Q: The target is tRNA(adenine(34)) deaminase, and the binder is a nanobody, with both chains numbered sequentially as shown.
Target: MDHETYMRRCLELAREAGDRGDSPVGSLIVVAGRVVAEASEELPTGGAVTGHAEILAVQRAVDTLGGPDLSGGTLYTTAEPCFMCSYVIRQARIASVVYGRSTPLIGGITSSHPILIAADLDPWRPAPEVIGGVLEEECLALRKRSSGGR
Starting nanobody: QVQLQESGGGLVQAGGSLRLSCAASGRTFSTYAMGWFRQAPGKEREFVAAITRRSGFTYDADSVKGRFAISRDNAKNTVYLQMNSLKPEDTAVYYCAAFRIIRYKGTGEEADYWGQGTQVTVSS

In silico complex, binder last:
Amino acid sequence: MDHETYMRRCLELAREAGDRGDSPVGSLIVVAGRVVAEASEELPTGGAVTGHAEILAVQRAVDTLGGPDLSGGTLYTTAEPCFMCSYVIRQARIASVVYGRSTPLIGGITSSHPILIAADLDPWRPAPEVIGGVLEEECLALRKRSSGGR
Amino acid sequence: QVQLQESGGGLVQAGGSLRLSCAASGRTFSTYAMGWFRQAPGKEREFVAAITRRSGFTYDADSVKGRFAISRDNAKNTVYLQMNSLKPEDTAVYYCAAFRIIRYKGTGEEADYWGQGTQVTVSS
């Protein structure tokens, strides 16, 4: 599987969220070549402030694997992780992040507070490897069709 | 601030090998993804290879796949380009570049820092 194949699955998940009236964001986690979790955004319709696709995917991966350490995992997501998701990604020791389009203002990589990649936090948790821009135009187009969210 | 200095260029016969080095100074080298680009006379600068911060992933241009290999040594603040099976069309100035992240199919416009370049000339 290559990065585009995984991101196209994330786009399907994002469309499902958008169809429900949630932010059109989709995420999945790969460990040892297997998809161990998939999630679509559940905000605002899910009611939880933590209902971002990345958070839900991490929680499901922890449940599937039986523990909170996702070392060796790659998170694929249609949107740049925000500050909240960036913290959780590092806390879970996720090794790599692959994202589609940027998240203005609150992105953990491209904003003025790049906590996902901040090296001074490495003693706590090493920053993941990051690749951005996978199917970026498709991710952007889906966001523009949506009436809400990020 | 990061300063990048390439070395290891030179003249080599077709079929030969060279190893380029790019030494980094300044800010912590391990916080940057690194890449190599090249520019032949009269052509646009083009992507050659890139490597993530911790050597987790590498990416190569199709024109060099199987012949060139990027690597890095974070303890020495150095990135390398091993060039094998060199061809006359590999003749170019080779540039080292540093990025906050790697952009998928990126063109180098996102690079934060560039080296001054090192000349590689492949004779037939």
What is this protein, and where does the nanobody sit?

A: It is the enzyme that converts adenosine to inosine at the wobble position of certain tRNAs. In the starting model, the nanobody covers a surface built from the target's I109, I117 and A119, the stretch from A127 to V134, and nearby helix residues such as H3, E4 and E136. The site mixes greasy side chains (I109, I117, V130, I131), acids (E4, E129, E136) and exposed backbone. CDR2 lies near E129, while CDR3 runs along V130 to V134. All structures and rankings here are computed estimates; nothing has been measured.

Q: The first candidate combines R54W in CDR2 with I101V and Y104V in CDR3. At the start, R54 hydrogen-bonds to the A127 backbone, I101 sits among Y99, I109, I117 and V130, and Y104 reaches E4 and V134. How does it fare?

A: With R54W, I101V and Y104V together, it ranks better and becomes the best design so far. W54 now lies against the target's A95 and E129, V101 keeps I117 and V130, and V104 touches G133 and V134 while its backbone still pairs with G132. The cost is on the E4 side, where Y104's hydrogen bond and the salt bridge from the binder's K105 both disappear. Nonpolar side chains may suit this surface, but the three swaps came together, so none can be credited alone.

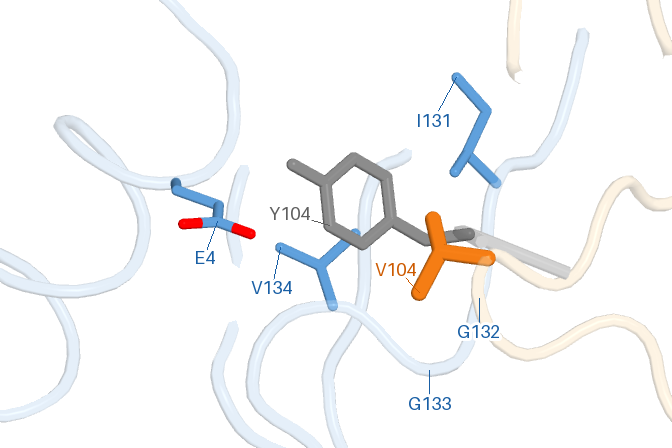
Close-up of Y104V, with the old side chain gray, the new one orange and the target's E4, I131, G132, G133 and V134 blue. Here and below, any dashes link polar atoms that lie close in one sampled model; the description keeps to bonds found in a majority of the models.

Q: Now T52N in CDR2 with R100Y and R103L in CDR3. T52 rests on E129 and I131, R100 hydrogen-bonds to the I117 backbone, and R103 forms a salt bridge with E136. What happens?

A: T52N, R100Y and R103L together rank far worse, so the best design so far stands. The model cannot place this candidate reliably, which leaves no new contacts to read. Two positive charges are gone from a site with several acids, a likely problem, though the trio doesn't show which swap matters most.

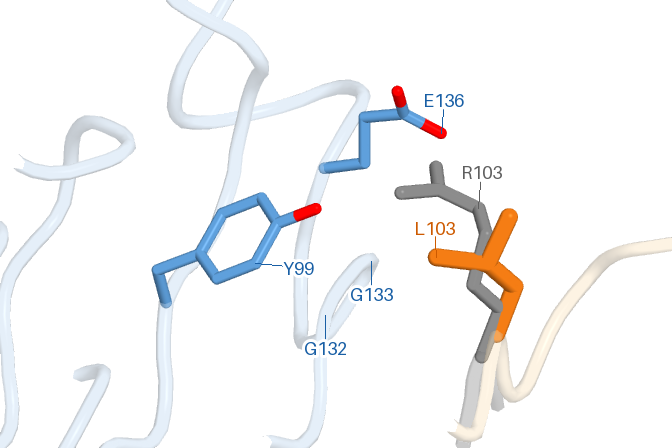
Close-up of R103L, with the target's Y99, G132, G133 and E136.

Q: What about R100M alone? It trades a charged side chain for a flexible, uncharged one in CDR3.

A: R100M ranks worse and is not kept. M100 still touches I117 but loses the hydrogen bond to that residue's backbone and the contact with A119. A new hydrogen bond from the binder's T52 to E129 doesn't make up for it. The likely reason is that methionine lacks arginine's charged, hydrogen-bonding end.

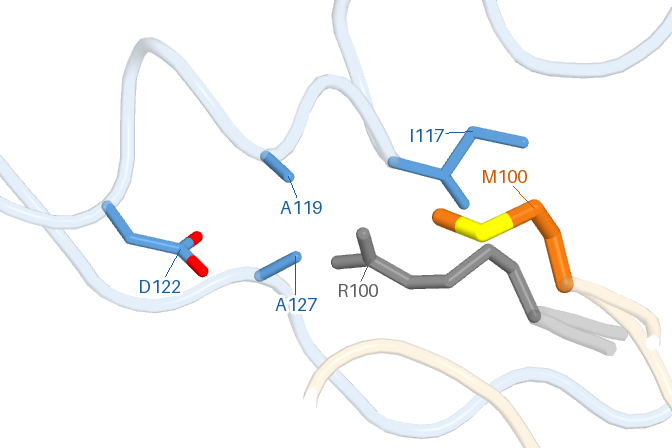
Close-up of R100M, with the target's I117, A119, D122 and A127.

Q: Turning to CDR2, S55 hydrogen-bonds to the target's E129. What does S55L do?

A: S55L ranks far worse, and the best design so far is unchanged. No trustworthy placement comes out of the model, so only the old contact can be discussed. Leucine's side chain is larger and cannot hydrogen-bond to E129, which plausibly explains the drop.

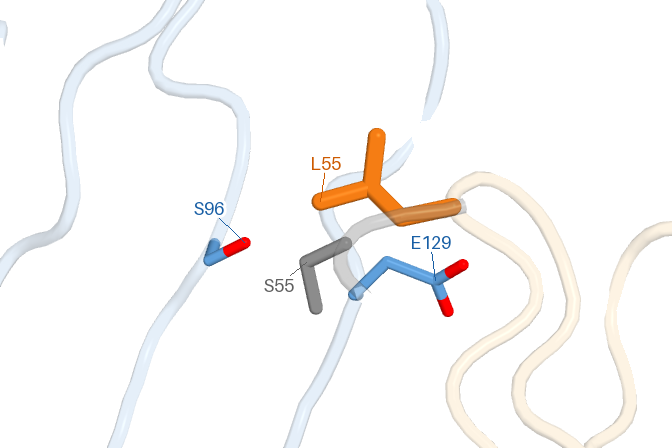
Close-up of S55L, with the target's S96 and E129.

Q: Back at position 100, does R100L behave differently from methionine?

A: R100L also ranks worse, so R100 stays. The pattern repeats: L100 keeps its contact with I117 but gives up A119 and the hydrogen bond to the I117 backbone. Again, the missing charged end is the probable cause.

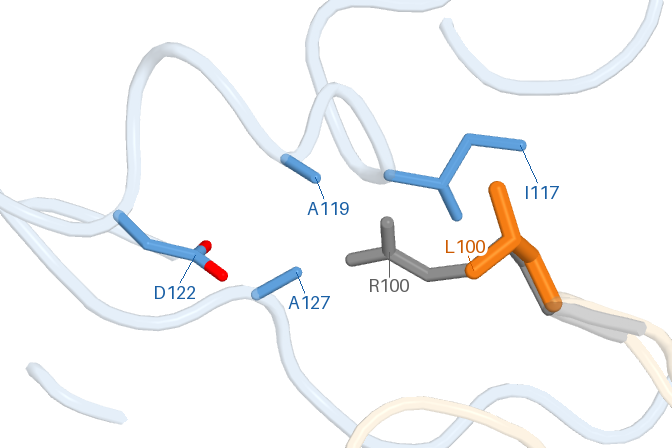
Close-up of R100L, with the target's I117, A119, D122 and A127.

Q: And S55P, which puts a rigid residue where the serine meets E129?

A: S55P ranks far worse and is dropped. The predicted complex is too uncertain to give new contacts. Proline has no side-chain hydroxyl, so the hydrogen bond S55 makes to E129 cannot be kept; that loss is a reasonable inference for the result.

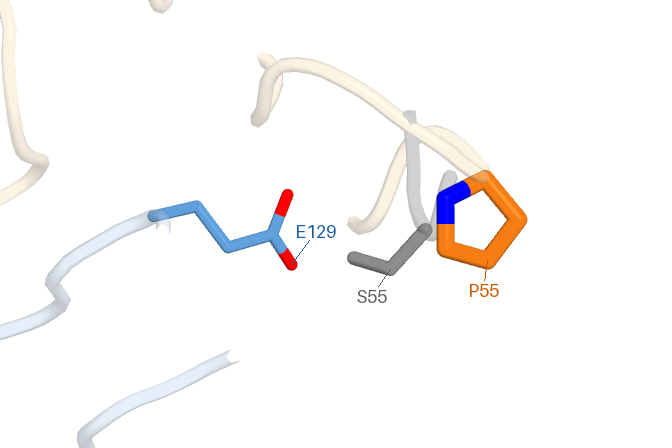
S55P laid onto the earlier design's pose, with the target's E129.

Q: R100Y appeared earlier in a trio. What does it do by itself?

A: On its own, R100Y ranks far worse, and the arginine is retained. The model loses confidence in where the binder sits. Tyrosine is polar at its tip but carries no positive charge, which may be what this position misses. It also shows that this swap alone is enough for a steep predicted loss.

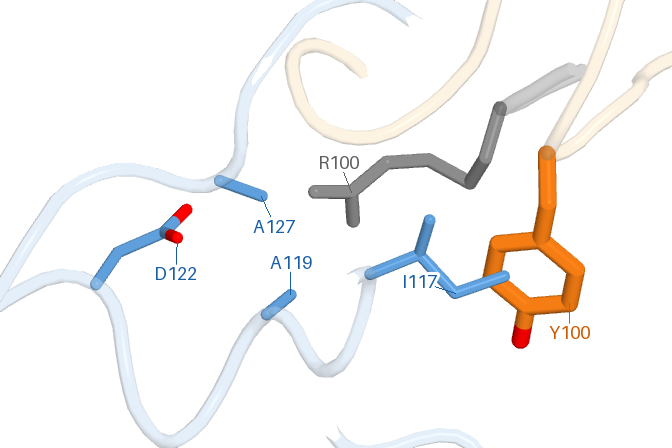
Close-up of R100Y, with the target's I117, A119, D122 and A127.

Q: R53 in CDR2 hydrogen-bonds to the A127 backbone and lies against E129. What if it shrinks, as in R53S?

A: R53S ranks better and is carried forward as the best design so far. The side-chain bond to A127 goes, but the backbone of S53 now hydrogen-bonds to E129, as does T52. W54 also gains contacts with the target's G72 and S96. Perhaps the smaller serine gives the neighboring tryptophan more room.

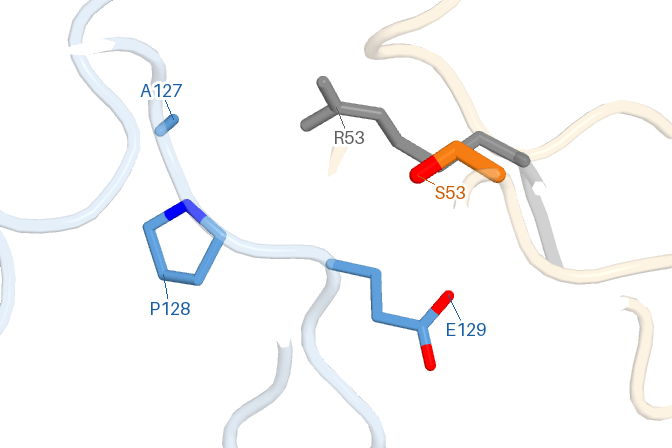
Close-up of R53S, with the target's A127, P128 and E129.

Q: The next candidate joins T31Y in CDR1 with R100V and V104I in CDR3. T31 only grazes D122 and P126, R100 now forms a salt bridge with D122, and V104 sits against G133 and V134. The outcome?

A: T31Y, R100V and V104I together rank far worse, leaving the best design so far in place. There is no dependable pose to examine. Removing the charge that pairs with D122 is a likely contributor, since other uncharged residues at 100 also lose ground, but the parts played by Y31 and I104 remain unknown.

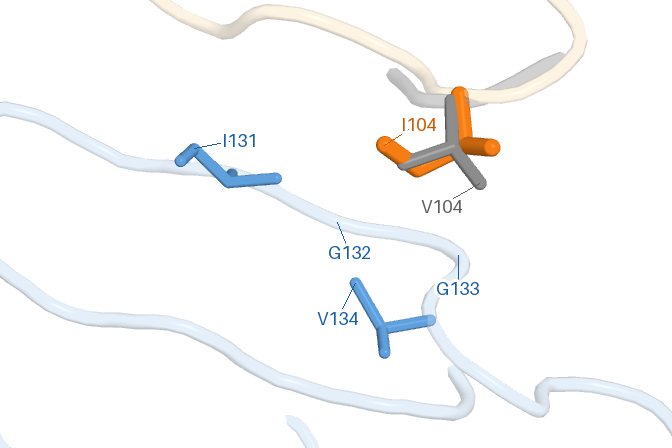
Close-up of V104I, with the target's I131, G132, G133 and V134.

Q: E109M and A111P change the far part of CDR3, where neither residue has a steady contact with the target. Does the pair matter?

A: E109M with A111P ranks better and becomes the best design so far. Neither new residue gains a steady target contact, though the binder's F57 now packs against I131. The contacts don't really explain the gain, and the two swaps cannot be separated.

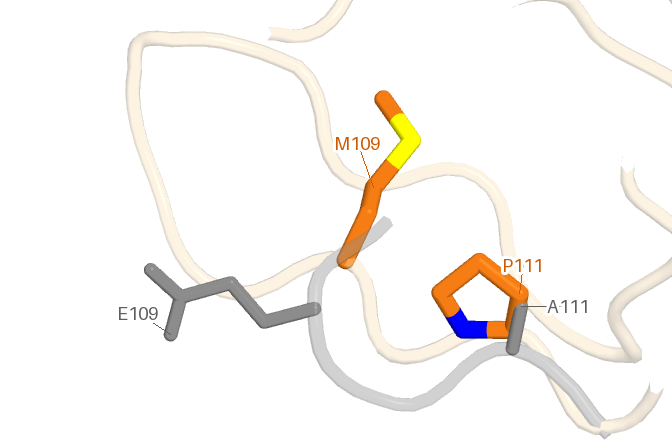
E109M and A111P, with the old binder laid onto the new pose and no target residue close enough to be drawn.

Q: T31 in CDR1 has only a faint contact with D122. Would T31R, with its positive charge, change things?

A: T31R ranks about the same, so T31 is kept. R31 lies against the target's P126, and no salt bridge with D122 appears. That missing charge pairing may be why the longer side chain brings no predicted benefit.

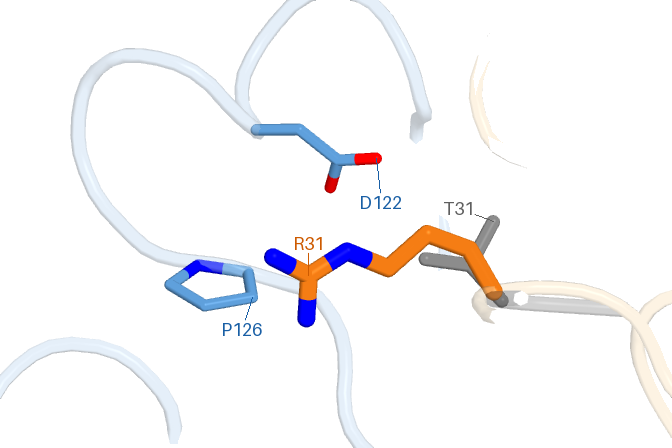
Close-up of T31R, with the target's D122 and P126.

Q: F57 in CDR2 rests on H3 and I131. What does F57A reveal?

A: F57A ranks far worse and is rejected. A57 has no steady contact with the target, so both H3 and I131 lose their partner. The plain inference is that alanine is too small to replace the aromatic ring.

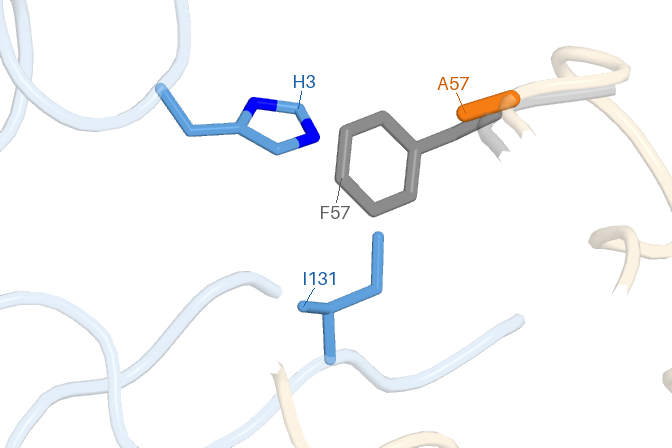
Close-up of F57A, with the target's H3 and I131.

Q: Consider S55D, F57M and V101I together. S55 is bonded to E129, F57 covers H3 and I131, and V101 touches I117 and V130.

A: S55D, F57M and V101I rank far worse as a set, and the best design so far holds. The modelled binding pose is unreliable, so no new contacts can be trusted. Aspartate would bring a negative charge to the acid E129, an expected repulsion, but the other two swaps may share the blame.

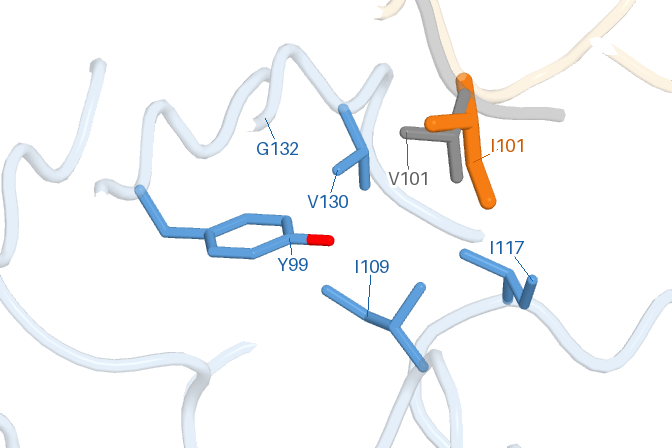
Close-up of V101I, with the target's Y99, I109, I117, V130 and G132.

Q: T52 hydrogen-bonds to E129 and touches I131. Could T52Y do more with a larger, aromatic side chain?

A: T52Y ranks far worse, so the threonine remains. Y52 actually reaches E129, V130 and I131 and hydrogen-bonds to the V130 backbone, but the bond to E129 is lost, and W54 no longer touches S96. Those changes look too small to account for the whole drop; tyrosine's bulk may disturb its neighbors.

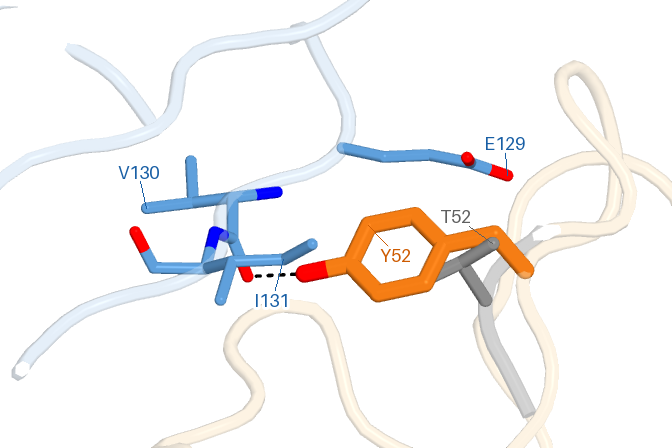
Close-up of T52Y, with the target's E129, V130 and I131.

Q: V101N puts a polar side chain of similar size against I117 and V130. How does that go?

A: V101N ranks worse and is not adopted. N101 keeps V130 but exchanges I117 for I109. A polar amide probably suits this greasy pocket less well than valine does.

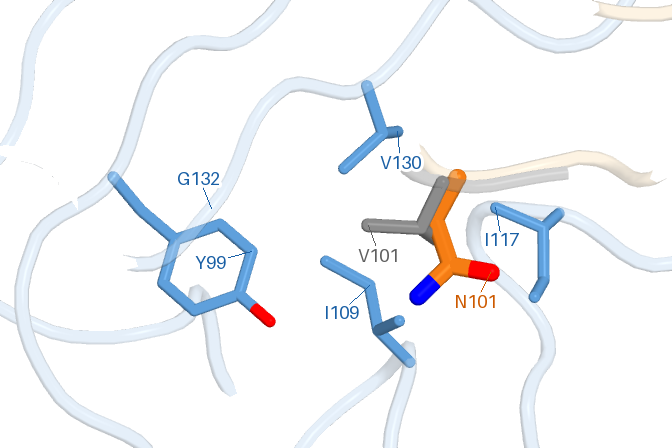
Close-up of V101N, with the target's Y99, I109, I117, V130 and G132.

Q: F99 opens CDR3 but has no steady target contact. What is the effect of F99A?

A: F99A ranks better and becomes the best design so far. A99 doesn't touch the target steadily either, so the contacts offer no explanation for the gain.

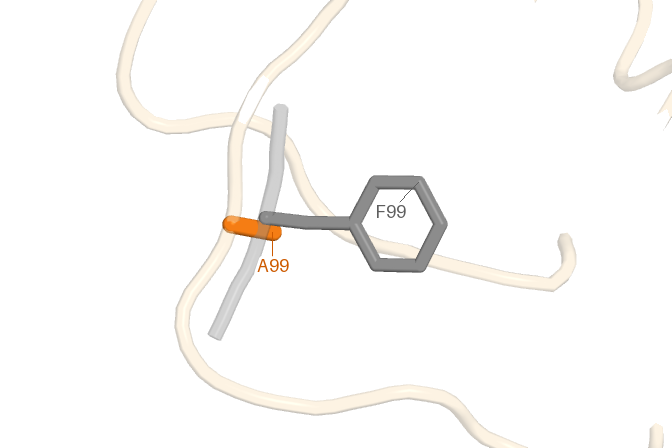
Close-up of F99A, with no target residue close enough to be drawn.

Q: Finally for this design, S55G, R100A and R103K are combined. S55 bonds to E129, R100 pairs with D122 despite sitting near the like-charged R90, and R103 pairs with E136.

A: S55G, R100A and R103K together rank far worse, and none is kept. The model gives no firm placement. Glycine and alanine remove the side chains that bond to E129 and D122, a likely loss, while lysine at least keeps its positive charge. The trio cannot say how much each swap costs.

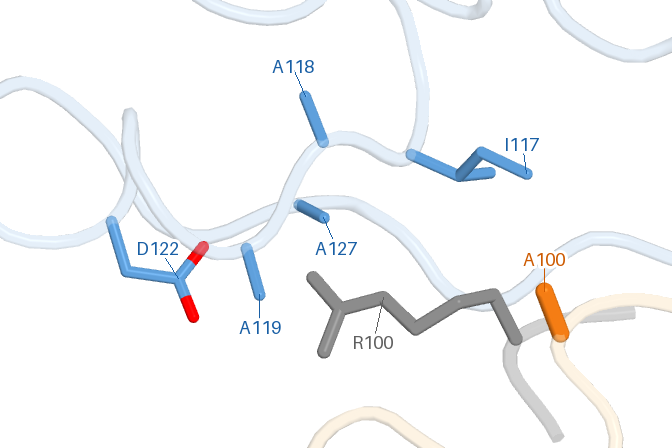
Close-up of R100A, with the target's I117, A118, A119, D122 and A127.

Q: Which design comes out on top overall?

A: The one carrying R53S, R54W, F99A, I101V, Y104V, E109M and A111P, which ranks far better than the starting nanobody in the predictions.
Final nanobody: QVQLQESGGGLVQAGGSLRLSCAASGRTFSTYAMGWFRQAPGKEREFVAAITSWSGFTYDADSVKGRFAISRDNAKNTVYLQMNSLKPEDTAVYYCAAARVIRVKGTGMEPDYWGQGTQVTVSS

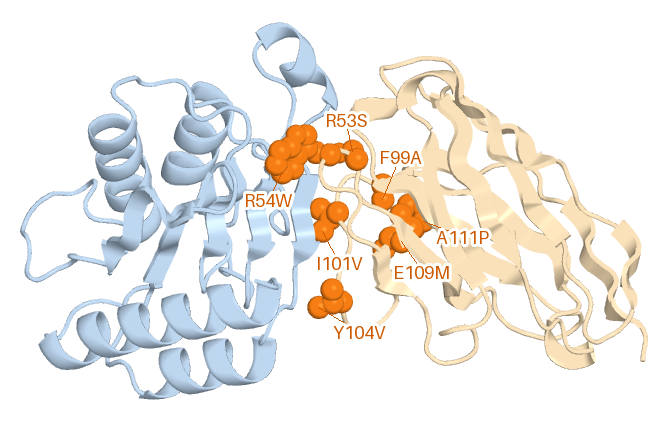
The whole final complex, target pale blue and binder pale orange, with the side chains that differ from the start as orange spheres.

Q: So what does this target want from a binder?

A: Around E129, the predictions favor a compact, hydrogen-bonding CDR2: serine at 55, where leucine and proline each fall far behind, and threonine at 52, where tyrosine does. Serine at 53 beats arginine. W54 covers G72, A95, S96 and E129, though its benefit was never isolated. F57 should stay aromatic to cover H3 and I131; alanine fails there in the predictions.

In CDR3, position 100 favors arginine, which bonds to the I117 backbone and D122. Methionine, leucine and tyrosine all rank lower alone, and valine and alanine do so in combinations. Position 101 favors a nonpolar side chain against I117 and V130; valine beats asparagine, but valine against isoleucine is unsettled. V104 fits beside G133 and V134, with its advantage over tyrosine seen only in a group. R103 and K105 pair with E136 and E137, but R103 was changed only in combinations and K105 never. The backbone of I102 pairs with V130 and G132, so that strand-like match is worth preserving.

The things to avoid are losing the charge at 100, bulk at 52 or 55, and a polar side chain at 101. Residues away from the interface matter too: F99A helps alone and E109M with A111P helps as a pair, for reasons the contacts don't show.